Target, a bacterial DUF4258 domain-containing protein: MKEIVQDQYGNTVYLTDERWAHIVKRHALLKDRKSDVLKTVRAGKRRQDAAHLDTFSYLKAFANLPFGYTHIKAIVIFREKDGKPNNFVMTAYPTTKR

Starting binder, the heavy and light variable domains of an antibody: VH: QVQLVQSGAEVRKPGASVKVSCKASGDTLSSFHLSWVRQAPGQGLEWMGSIVLFIGRTAYAQKFQGRVTITADESTSTAYMELSSLRSEDTAIYYCARIAQDLVGYASWGKGTLVTVSS VL: DIQMTQSPSTLSASIGDRVTITCRASEGINNYLAWYQQKPGKAPKLLIYKGSNLQSGAPSRFSGSGSGTDFTLTISSLQPDDFATYYCQQAKSLALTFGGGTKLEIK

Modelled complex:
Amino acid sequence: MKEIVQDQYGNTVYLTDERWAHIVKRHALLKDRKSDVLKTVRAGKRRQDAAHLDTFSYLKAFANLPFGYTHIKAIVIFREKDGKPNNFVMTAYPTTKR
Amino acid sequence: QVQLVQSGAEVRKPGASVKVSCKASGDTLSSFHLSWVRQAPGQGLEWMGSIVLFIGRTAYAQKFQGRVTITADESTSTAYMELSSLRSEDTAIYYCARIAQDLVGYASWGKGTLVTVSS
Amino acid sequence: DIQMTQSPSTLSASIGDRVTITCRASEGINNYLAWYQQKPGKAPKLLIYKGSNLQSGAPSRFSGSGSGTDFTLTISSLQPDDFATYYCQQAKSLALTFGGGTKLEIK
Repeated sequence: MKEIVQDQYGNTVYLTDERWAHIVKRHALLKDRKSDVLKTVRAGKRRQDAAHLDTFSYLKAFANLPFGYTHIKAIVIFREKDGKPNNFVMTAYPTTKR
Repeated sequence: QVQLVQSGAEVRKPGASVKVSCKASGDTLSSFHLSWVRQAPGQGLEWMGSIVLFIGRTAYAQKFQGRVTITADESTSTAYMELSSLRSEDTAIYYCARIAQDLVGYASWGKGTLVTVSS
Repeated sequence: DIQMTQSPSTLSASIGDRVTITCRASEGINNYLAWYQQKPGKAPKLLIYKGSNLQSGAPSRFSGSGSGTDFTLTISSLQPDDFATYYCQQAKSLALTFGGGTKLEIK
């Protein structure tokens, strides 16, 4: 099963239950914040990784994160499958900026 | 379940340094929020600093800034706290503690390391 | 750093009493407040997390309430095992500060 969102640039991005389980295993404070991760893709500032041209980060500020965190970052891989876009969330984590 | 095993008791003279270790088992350090918390005899708990390995961040209580260094070795799953320029008031039990991120609290504690600073 | 003011510093109570310990943050911490129990010679033990959630294995007579700046730990019917020192601690900021503690004594 998967969640599907559209970013501000018209790209369709999905997040699978398997990827979500991996994200929560590494960053357990995101356990109840799946909607915030999806909002980060939907409305966050997108930036291409300089070293990996298929890799994009999305960054969005959130109030009320613990441990002094201020933002959530989502890492999305932009690929193709059968000639069609195949864009997925690889990971997400809380951060202070950048 | 994470277990935290701390190094043994230390005796030091004023002006010296001490380095206490904390070995984690059951999980990797790469996802850890790990803190050092001390307690002087008859006193309360005092947060000294934390390390968050995934983002490469350390933070220290202002009281200890310049005297404390917190590091970690991922290959051995071990964190360290070094306190320099020791004074007699640094005599305390030093705990390492791991944040359970989903609980937003210290769910795992080491047994503590007694550091005694005497002339 | 966020200051945590805990009161009272010492509390004397009898078995069966209902006791209340309070903790006030110098600024809003949402519900990122934990309560710990500590007995002499032992490491602290998590009782309550995120203001009001009882930790697995903690007795149901412990409860936490509050949000924002004002928080309360309540023991509904005090038992012999509950005589200990209690600490609150905030996790809103990077500097994870503790309250000064409340020593709960038998009397």

The site on the target includes a helical patch around Arg26, His27 and Ala28, a loop from Ala63 to Tyr69, and Tyr93 on a strand. In the starting design, both antibody chains gather around target Phe67. Residues are numbered sequentially along each chain.

Every structure here is predicted, and every statement about binding is inferred from those structures, with nothing measured. Each step is compared with the reference, the best design up to that point.

## Step 1: heavy 54

Would the heavy p.Phe54Asp variant be predicted to bind less well than the reference? No, about as well.

Phe54, in CDR-H2, lies against target His27 and Tyr93. Aspartate gives up that packing and forms a hydrogen bond to His27, so a polar contact may make up for the lost ring. The starting design remains the reference.

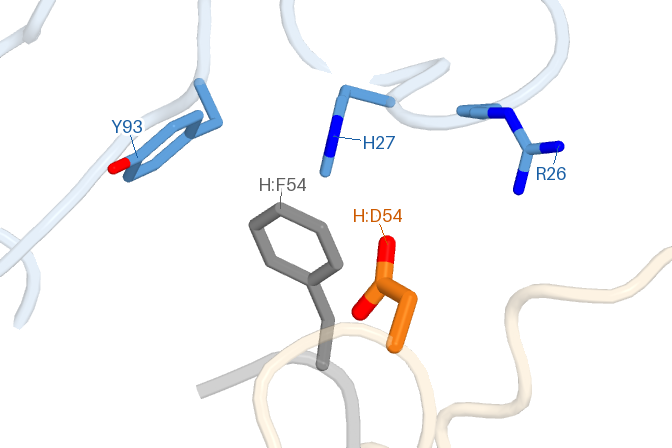
Heavy p.Phe54Asp near target Arg26, His27 and Tyr93, with the old side chain gray, the new one orange and target residues blue. The close-ups each come from a single predicted structure, whose polar contacts are dashed; the text follows the consensus of the predictions, so the two can differ.

## Step 2: heavy 54

Could I trouble you to assess whether heavy p.Phe54Met makes a better or a worse binder? Neither; predicted binding stays comparable.

Methionine still rests against target His27 but no longer against Tyr93, and heavy His33 loses its hydrogen bond to target Tyr69. Position 54 apparently does not need an aromatic ring. Phe54 stays.

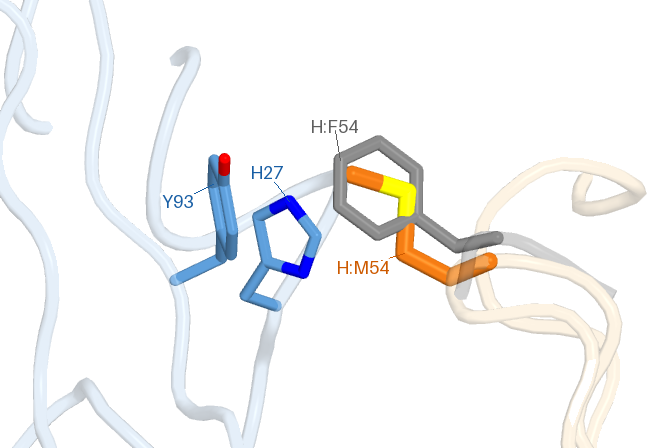
Heavy p.Phe54Met beside target His27 and Tyr93.

## Step 3: heavy 33 and light 30

Relative to the reference, would heavy p.His33Phe with light p.Asn30Ile be expected to raise or lower binding? Raise it, most likely.

In CDR-H1, His33 touches target Phe67 and Tyr69 and hydrogen-bonds to the latter; phenylalanine keeps only the Phe67 contact. In CDR-L1, Asn30 merely grazes target Asn64, whereas isoleucine settles against it. Heavy Phe54 also gains contact with target Arg26.

Added nonpolar packing may outweigh the lost hydrogen bond, though neither substitution can be credited alone. Both pass into the new reference.

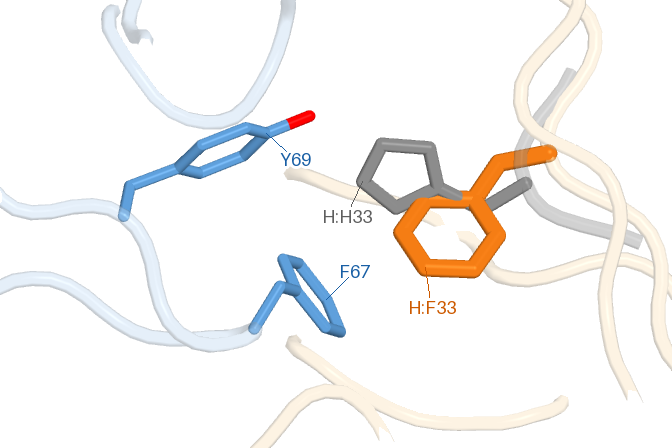
Heavy p.His33Phe beside target Phe67 and Tyr69.

## Step 4: heavy 54 and 102

Would the variant with heavy p.Phe54Trp and p.Asp102Thr be predicted to bind less well than the reference? Yes, less well.

Tryptophan keeps target His27 and Tyr93 but trades Arg26 for Tyr69. In CDR-H3, Asp102 touches target Ala28 and forms a salt bridge with Lys31; threonine touches both but has no charge to offer. The lost bridge is a plausible cost, although the bulkier ring could also contribute. Neither substitution is kept.

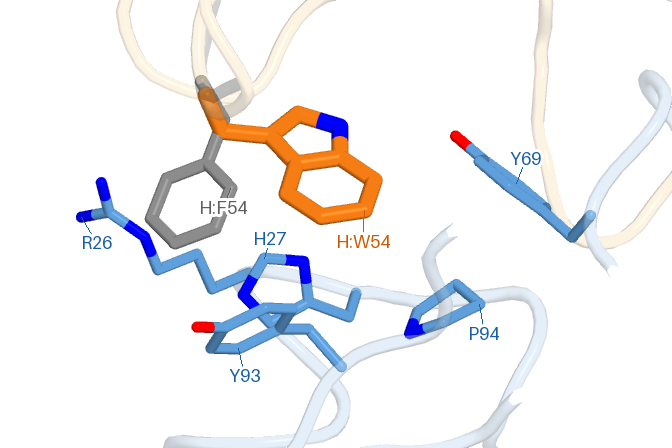
Heavy p.Phe54Trp among target Arg26, His27, Tyr69, Tyr93 and Pro94.

## Step 5: light 32

Does light p.Tyr32Gly turn this into a better or a worse binder? A far worse one, by prediction.

Tyr32, in CDR-L1, hydrogen-bonds to target Arg33 and the backbone of Asn64, while lying along Asn64, Leu65 and Pro66. Glycine has no side chain for either job, and the variant cannot be placed reliably on the target. The tyrosine, which looks like an anchor, is retained.

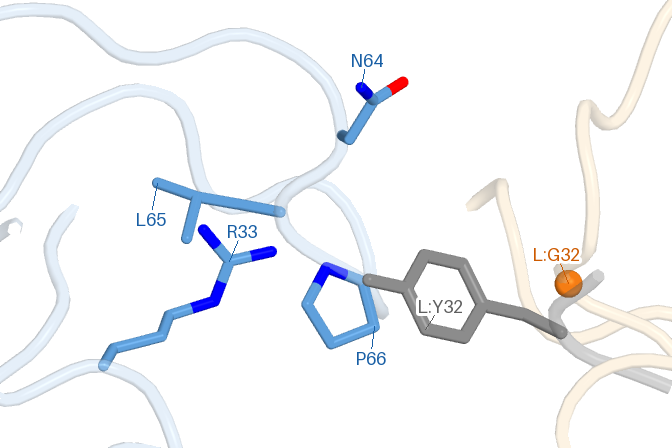
Light p.Tyr32Gly with target Arg33, Asn64, Leu65 and Pro66.

## Step 6: light 92

Would light p.Lys92Met be expected to raise or lower binding? Neither; it would likely leave binding unchanged.

Lys92, in CDR-L3, hydrogen-bonds through its backbone to the backbone of target Phe67 and Gly68. Methionine does the same, which suggests that the main chain matters here and the positive charge is dispensable. The reference keeps lysine.

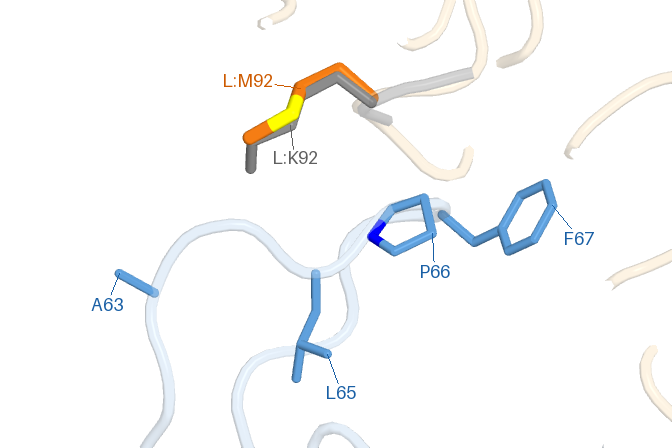
Light p.Lys92Met near target Ala63, Leu65, Pro66 and Phe67.

## Step 7: light 93 and 94

Would light p.Ser93Arg with p.Leu94Ile be predicted to bind less well than the reference? Yes, less well.

Both original CDR-L3 residues only brush target Phe67 and Gly68. Arginine just skims Gly68, while isoleucine makes firmer contact with Phe67. Light Lys92 gains a hydrogen bond to the backbone of target Leu65, but heavy Phe54 loses target Tyr93. These mixed changes do not clearly explain the decline, and the pair is dropped.

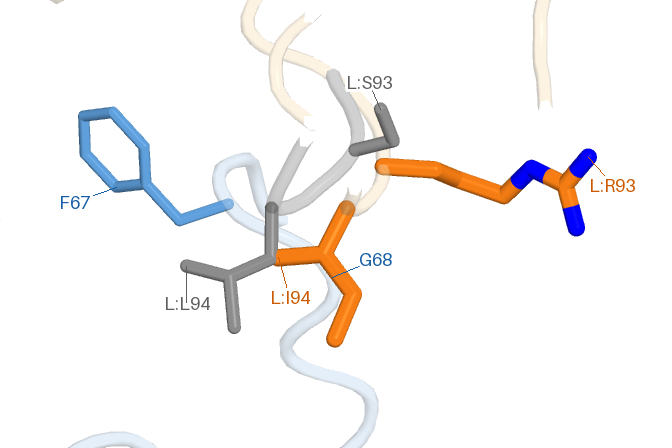
Light p.Leu94Ile and p.Ser93Arg beside target Phe67 and Gly68.

## Step 8: heavy 99 and 102

Do heavy p.Ile99Ser and p.Asp102Tyr together make a better or a worse binder? The prediction is a much worse binder.

In the reference, these CDR-H3 residues serve different patches: Ile99 presses against target Phe67, and Asp102 meets Ala28 and pairs with Lys31. The variant yields no trustworthy arrangement of the complex. Small, polar serine would cover Phe67 poorly, and bulky tyrosine cannot replace the negative charge, but their effects cannot be separated. Both are discarded.

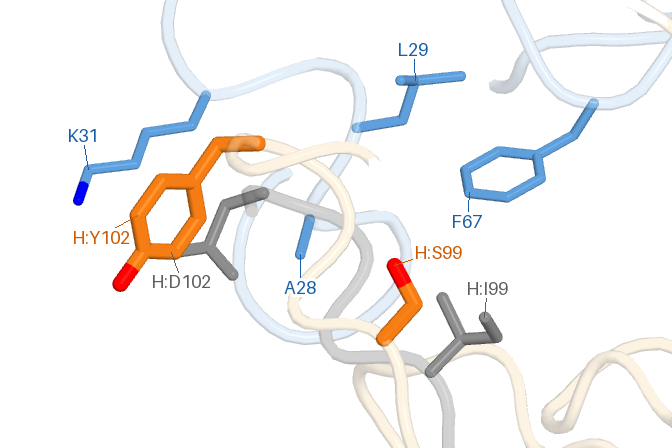
Heavy p.Asp102Tyr and p.Ile99Ser with target Ala28, Leu29, Lys31 and Phe67.

## Step 9: heavy 55 and light 96

Relative to the reference, would heavy p.Ile55Val with light p.Leu96Thr be expected to raise or lower binding? Lower it, most likely.

Ile55, in CDR-H2, leans on target Tyr69, and the shorter valine has no lasting contact with the target. At position 96 in CDR-L3, threonine touches target Phe67 as leucine does, but is smaller and more polar. Heavy Arg57 gains a hydrogen bond to the Phe67 backbone. Thinner nonpolar packing at either position could account for the decline, and the reference stands.

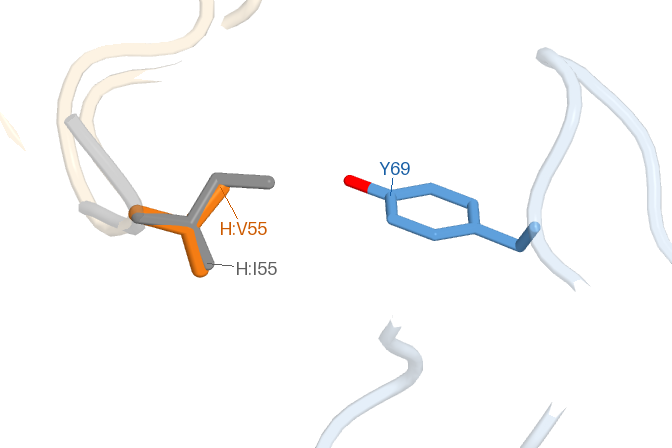
Heavy p.Ile55Val beside target Tyr69.

## Step 10: light 91

Would the light p.Ala91Val variant be predicted to bind less well than the reference? Yes, it would.

Ala91, in CDR-L3, sits against target Phe67 and shares a backbone hydrogen bond with it. Valine preserves both interactions, while heavy Phe33 gains contact with target Tyr69 and light Lys92 bonds to the backbone of target Leu65. The contacts thus show no obvious loss; perhaps a larger side chain fits this close approach less comfortably. Alanine stays.

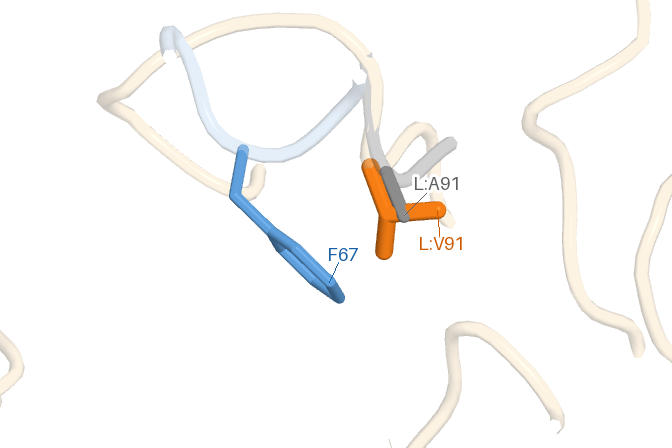
Light p.Ala91Val beside target Phe67.

## Step 11: light 32

Could you assess whether light p.Tyr32Thr gives a better or a worse binder? A far worse binder is predicted.

No dependable binding position emerges. Threonine has a hydroxyl, as tyrosine does, but is probably too short to serve target Arg33 and Asn64 in the same way, and it has no ring to lay along Leu65 and Pro66. Tyr32 is kept.

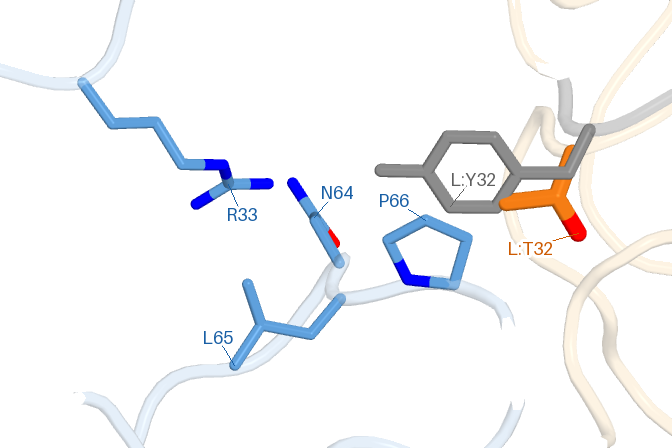
Light p.Tyr32Thr with target Arg33, Asn64, Leu65 and Pro66.

## Step 12: light 32

Would light p.Tyr32Arg be expected to raise or lower binding? Lower it sharply, most likely.

Again the complex cannot be modelled with confidence. Arginine has length and can donate hydrogen bonds, but would bring positive charge near target Arg33. Taken with glycine and threonine, this suggests that the site needs tyrosine's combination of ring and hydroxyl. The reference is unchanged.

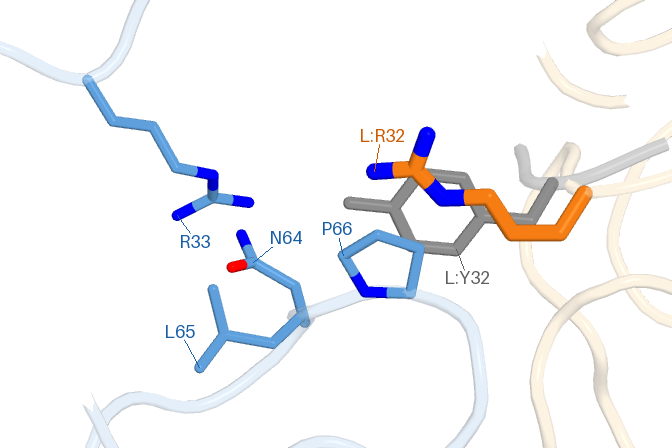
Light p.Tyr32Arg with target Arg33, Asn64, Leu65 and Pro66.

## Step 13: heavy 57

Would the heavy p.Arg57Lys variant be predicted to bind less well than the reference? No, about as well.

Arg57, in CDR-H2, makes only glancing contact with target Thr96, and so does lysine. Exchanging long, positive side chains at the rim seems to disturb little. Arginine remains.

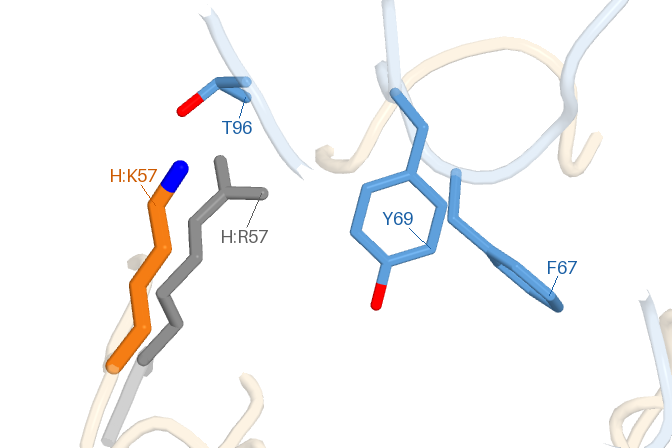
Heavy p.Arg57Lys near target Phe67, Tyr69 and Thr96.

## Step 14: heavy 52 and light 91

Does heavy p.Val52Pro with light p.Ala91Val make a better or a worse binder? A worse one, as modelled.

At position 52 in CDR-H2, valine and proline both just graze target Tyr69. Light Val91 keeps alanine's contacts with target Phe67, and light Lys92 again bonds to the backbone of target Leu65. However, heavy Ser31 loses its packing against target Arg26, and heavy Phe54 loses target Tyr93. Since p.Ala91Val alone already lowers predicted binding, proline's share is uncertain. Neither is adopted.

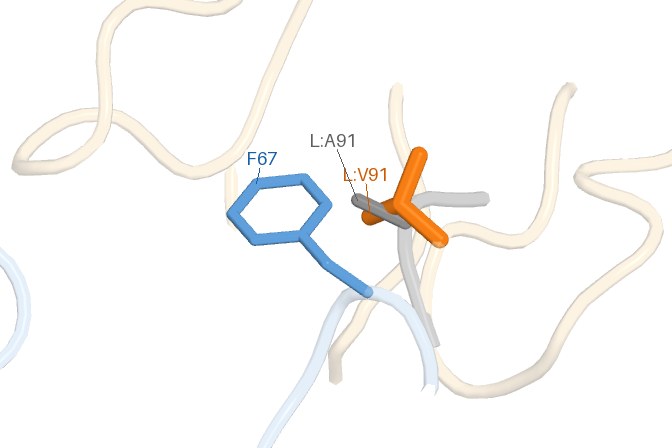
Light p.Ala91Val beside target Phe67.

## Step 15: heavy 29

Relative to the reference, would heavy p.Leu29Ser be expected to raise or lower binding? Raise it, most likely.

Leu29, in CDR-H1, has no consistent contact with the target, and serine only brushes target Lys25 and Arg26. The clearer change is at nearby heavy Ser31, which exchanges packing against Arg26 for a hydrogen bond between their backbones. The smaller residue may let the loop settle into a better position. This variant becomes the reference.

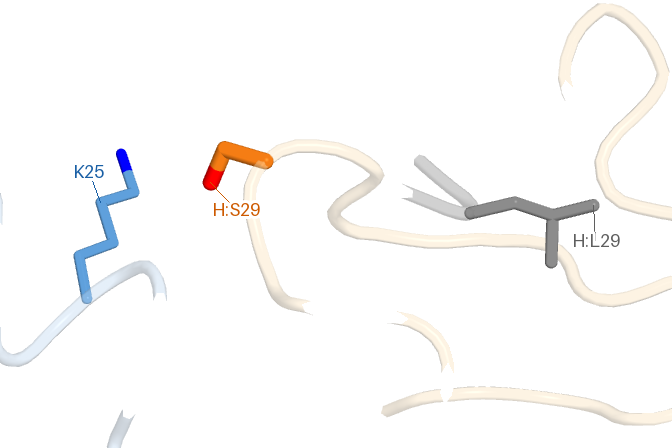
Heavy p.Leu29Ser near target Lys25, with the old binder laid onto the new pose.

## Step 16: light 96

Would the light p.Leu96Phe variant be predicted to bind less well than the reference? Yes, less well.

Phenylalanine meets target Phe67 as leucine does. Heavy Gln101 gains contact with target His27, and light Lys92 bonds to the backbone of target Leu65. Yet heavy Ser31 loses a hydrogen bond to the backbone of target Arg26, and heavy Phe54 loses both His27 and Tyr93. The larger ring may shift the whole fit. Leucine, whose size seems well matched here, stays.

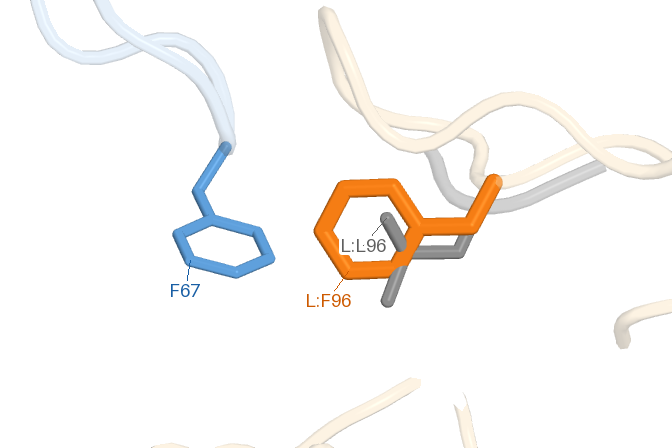
Light p.Leu96Phe beside target Phe67.

## Step 17: heavy 56 and light 91

Could I trouble you to assess whether heavy p.Gly56Asp with light p.Ala91Phe makes a better or a worse binder? A worse binder, by prediction.

Position 56, in CDR-H2, stays essentially clear of the target with either residue. Light Phe91 retains the backbone bond and packing with target Phe67, and heavy Asp102 adds packing against target Lys31. The contacts leave the decline unexplained. Crowding at 91 would agree with the valine result, but replacing flexible glycine could matter too. Both are set aside.

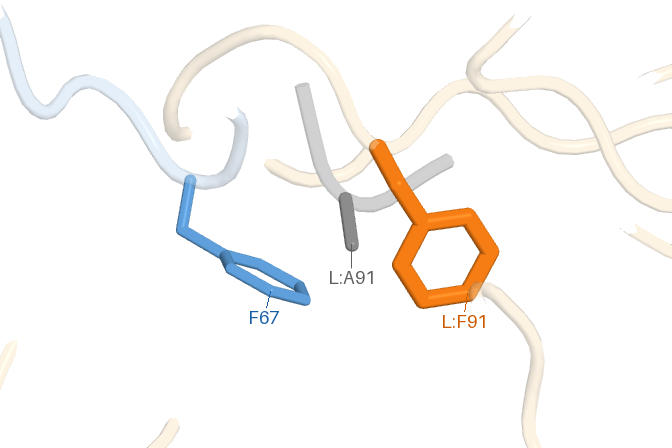
Light p.Ala91Phe beside target Phe67.

## Step 18: heavy 31

Would heavy p.Ser31Gln be expected to raise or lower binding? Lower it, most likely.

In the reference, Ser31 of CDR-H1 shares a backbone hydrogen bond with target Arg26, and also bonds to the Arg26 backbone and to His27 in ways that seem to depend on its side chain. Glutamine keeps only the link between backbones, probably because it is too long to put its polar group where serine's hydroxyl sits. Serine is retained.

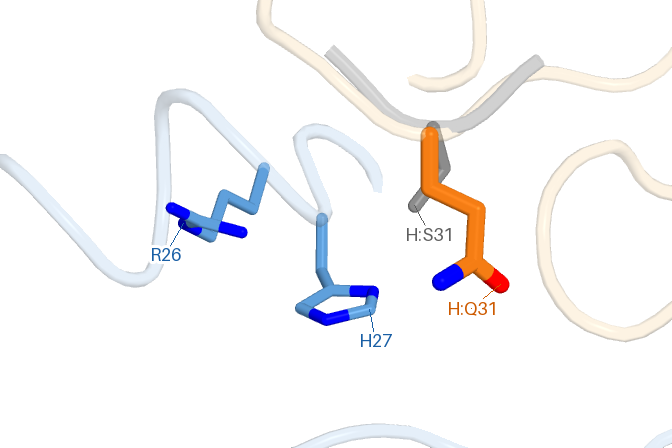
Heavy p.Ser31Gln beside target Arg26 and His27.

## The resulting design

The best design overall comes from step 15 and carries heavy p.Leu29Ser, heavy p.His33Phe and light p.Asn30Ile. It is predicted to bind better than the starting design, and its modelled interface is moderately confident.

Its sequences are: VH: QVQLVQSGAEVRKPGASVKVSCKASGDTSSSFFLSWVRQAPGQGLEWMGSIVLFIGRTAYAQKFQGRVTITADESTSTAYMELSSLRSEDTAIYYCARIAQDLVGYASWGKGTLVTVSS VL: DIQMTQSPSTLSASIGDRVTITCRASEGIINYLAWYQQKPGKAPKLLIYKGSNLQSGAPSRFSGSGSGTDFTLTISSLQPDDFATYYCQQAKSLALTFGGGTKLEIK

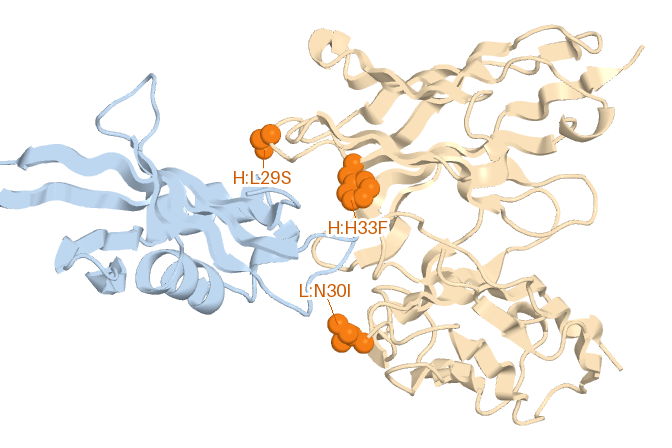
The whole final complex, with the target pale blue, the binder pale orange and side chains that differ from the start as orange spheres.

## What does this target want from a binder?

The predictions favor a snug, nonpolar surround for target Phe67, supplied by heavy Phe33, Ile99 and Val104 and light Ala91 and Leu96. The backbones of light 91 and 92 hydrogen-bond to the same loop. Light 32 calls for tyrosine, with a ring for target Leu65 and Pro66 and hydrogen bonding to Arg33 and Asn64.

Near target Arg26 and His27, the models favor serine at heavy 29 and 31. Evidence from paired substitutions, which is less certain, supports an acidic residue at heavy 102 facing target Lys31, and isoleucines at light 30 and heavy 55 against target Asn64 and Tyr69. Heavy 54 tolerates aspartate or methionine, heavy 57 lysine, and light 92 methionine.

The predictions argue against replacing light Tyr32, enlarging light 91 or 96, lengthening heavy 31, or giving up heavy Ile99 and Asp102 together. Extra contacts around Phe67 do not by themselves improve predicted binding; the favored designs fit that loop while keeping their hold near Arg26 and His27.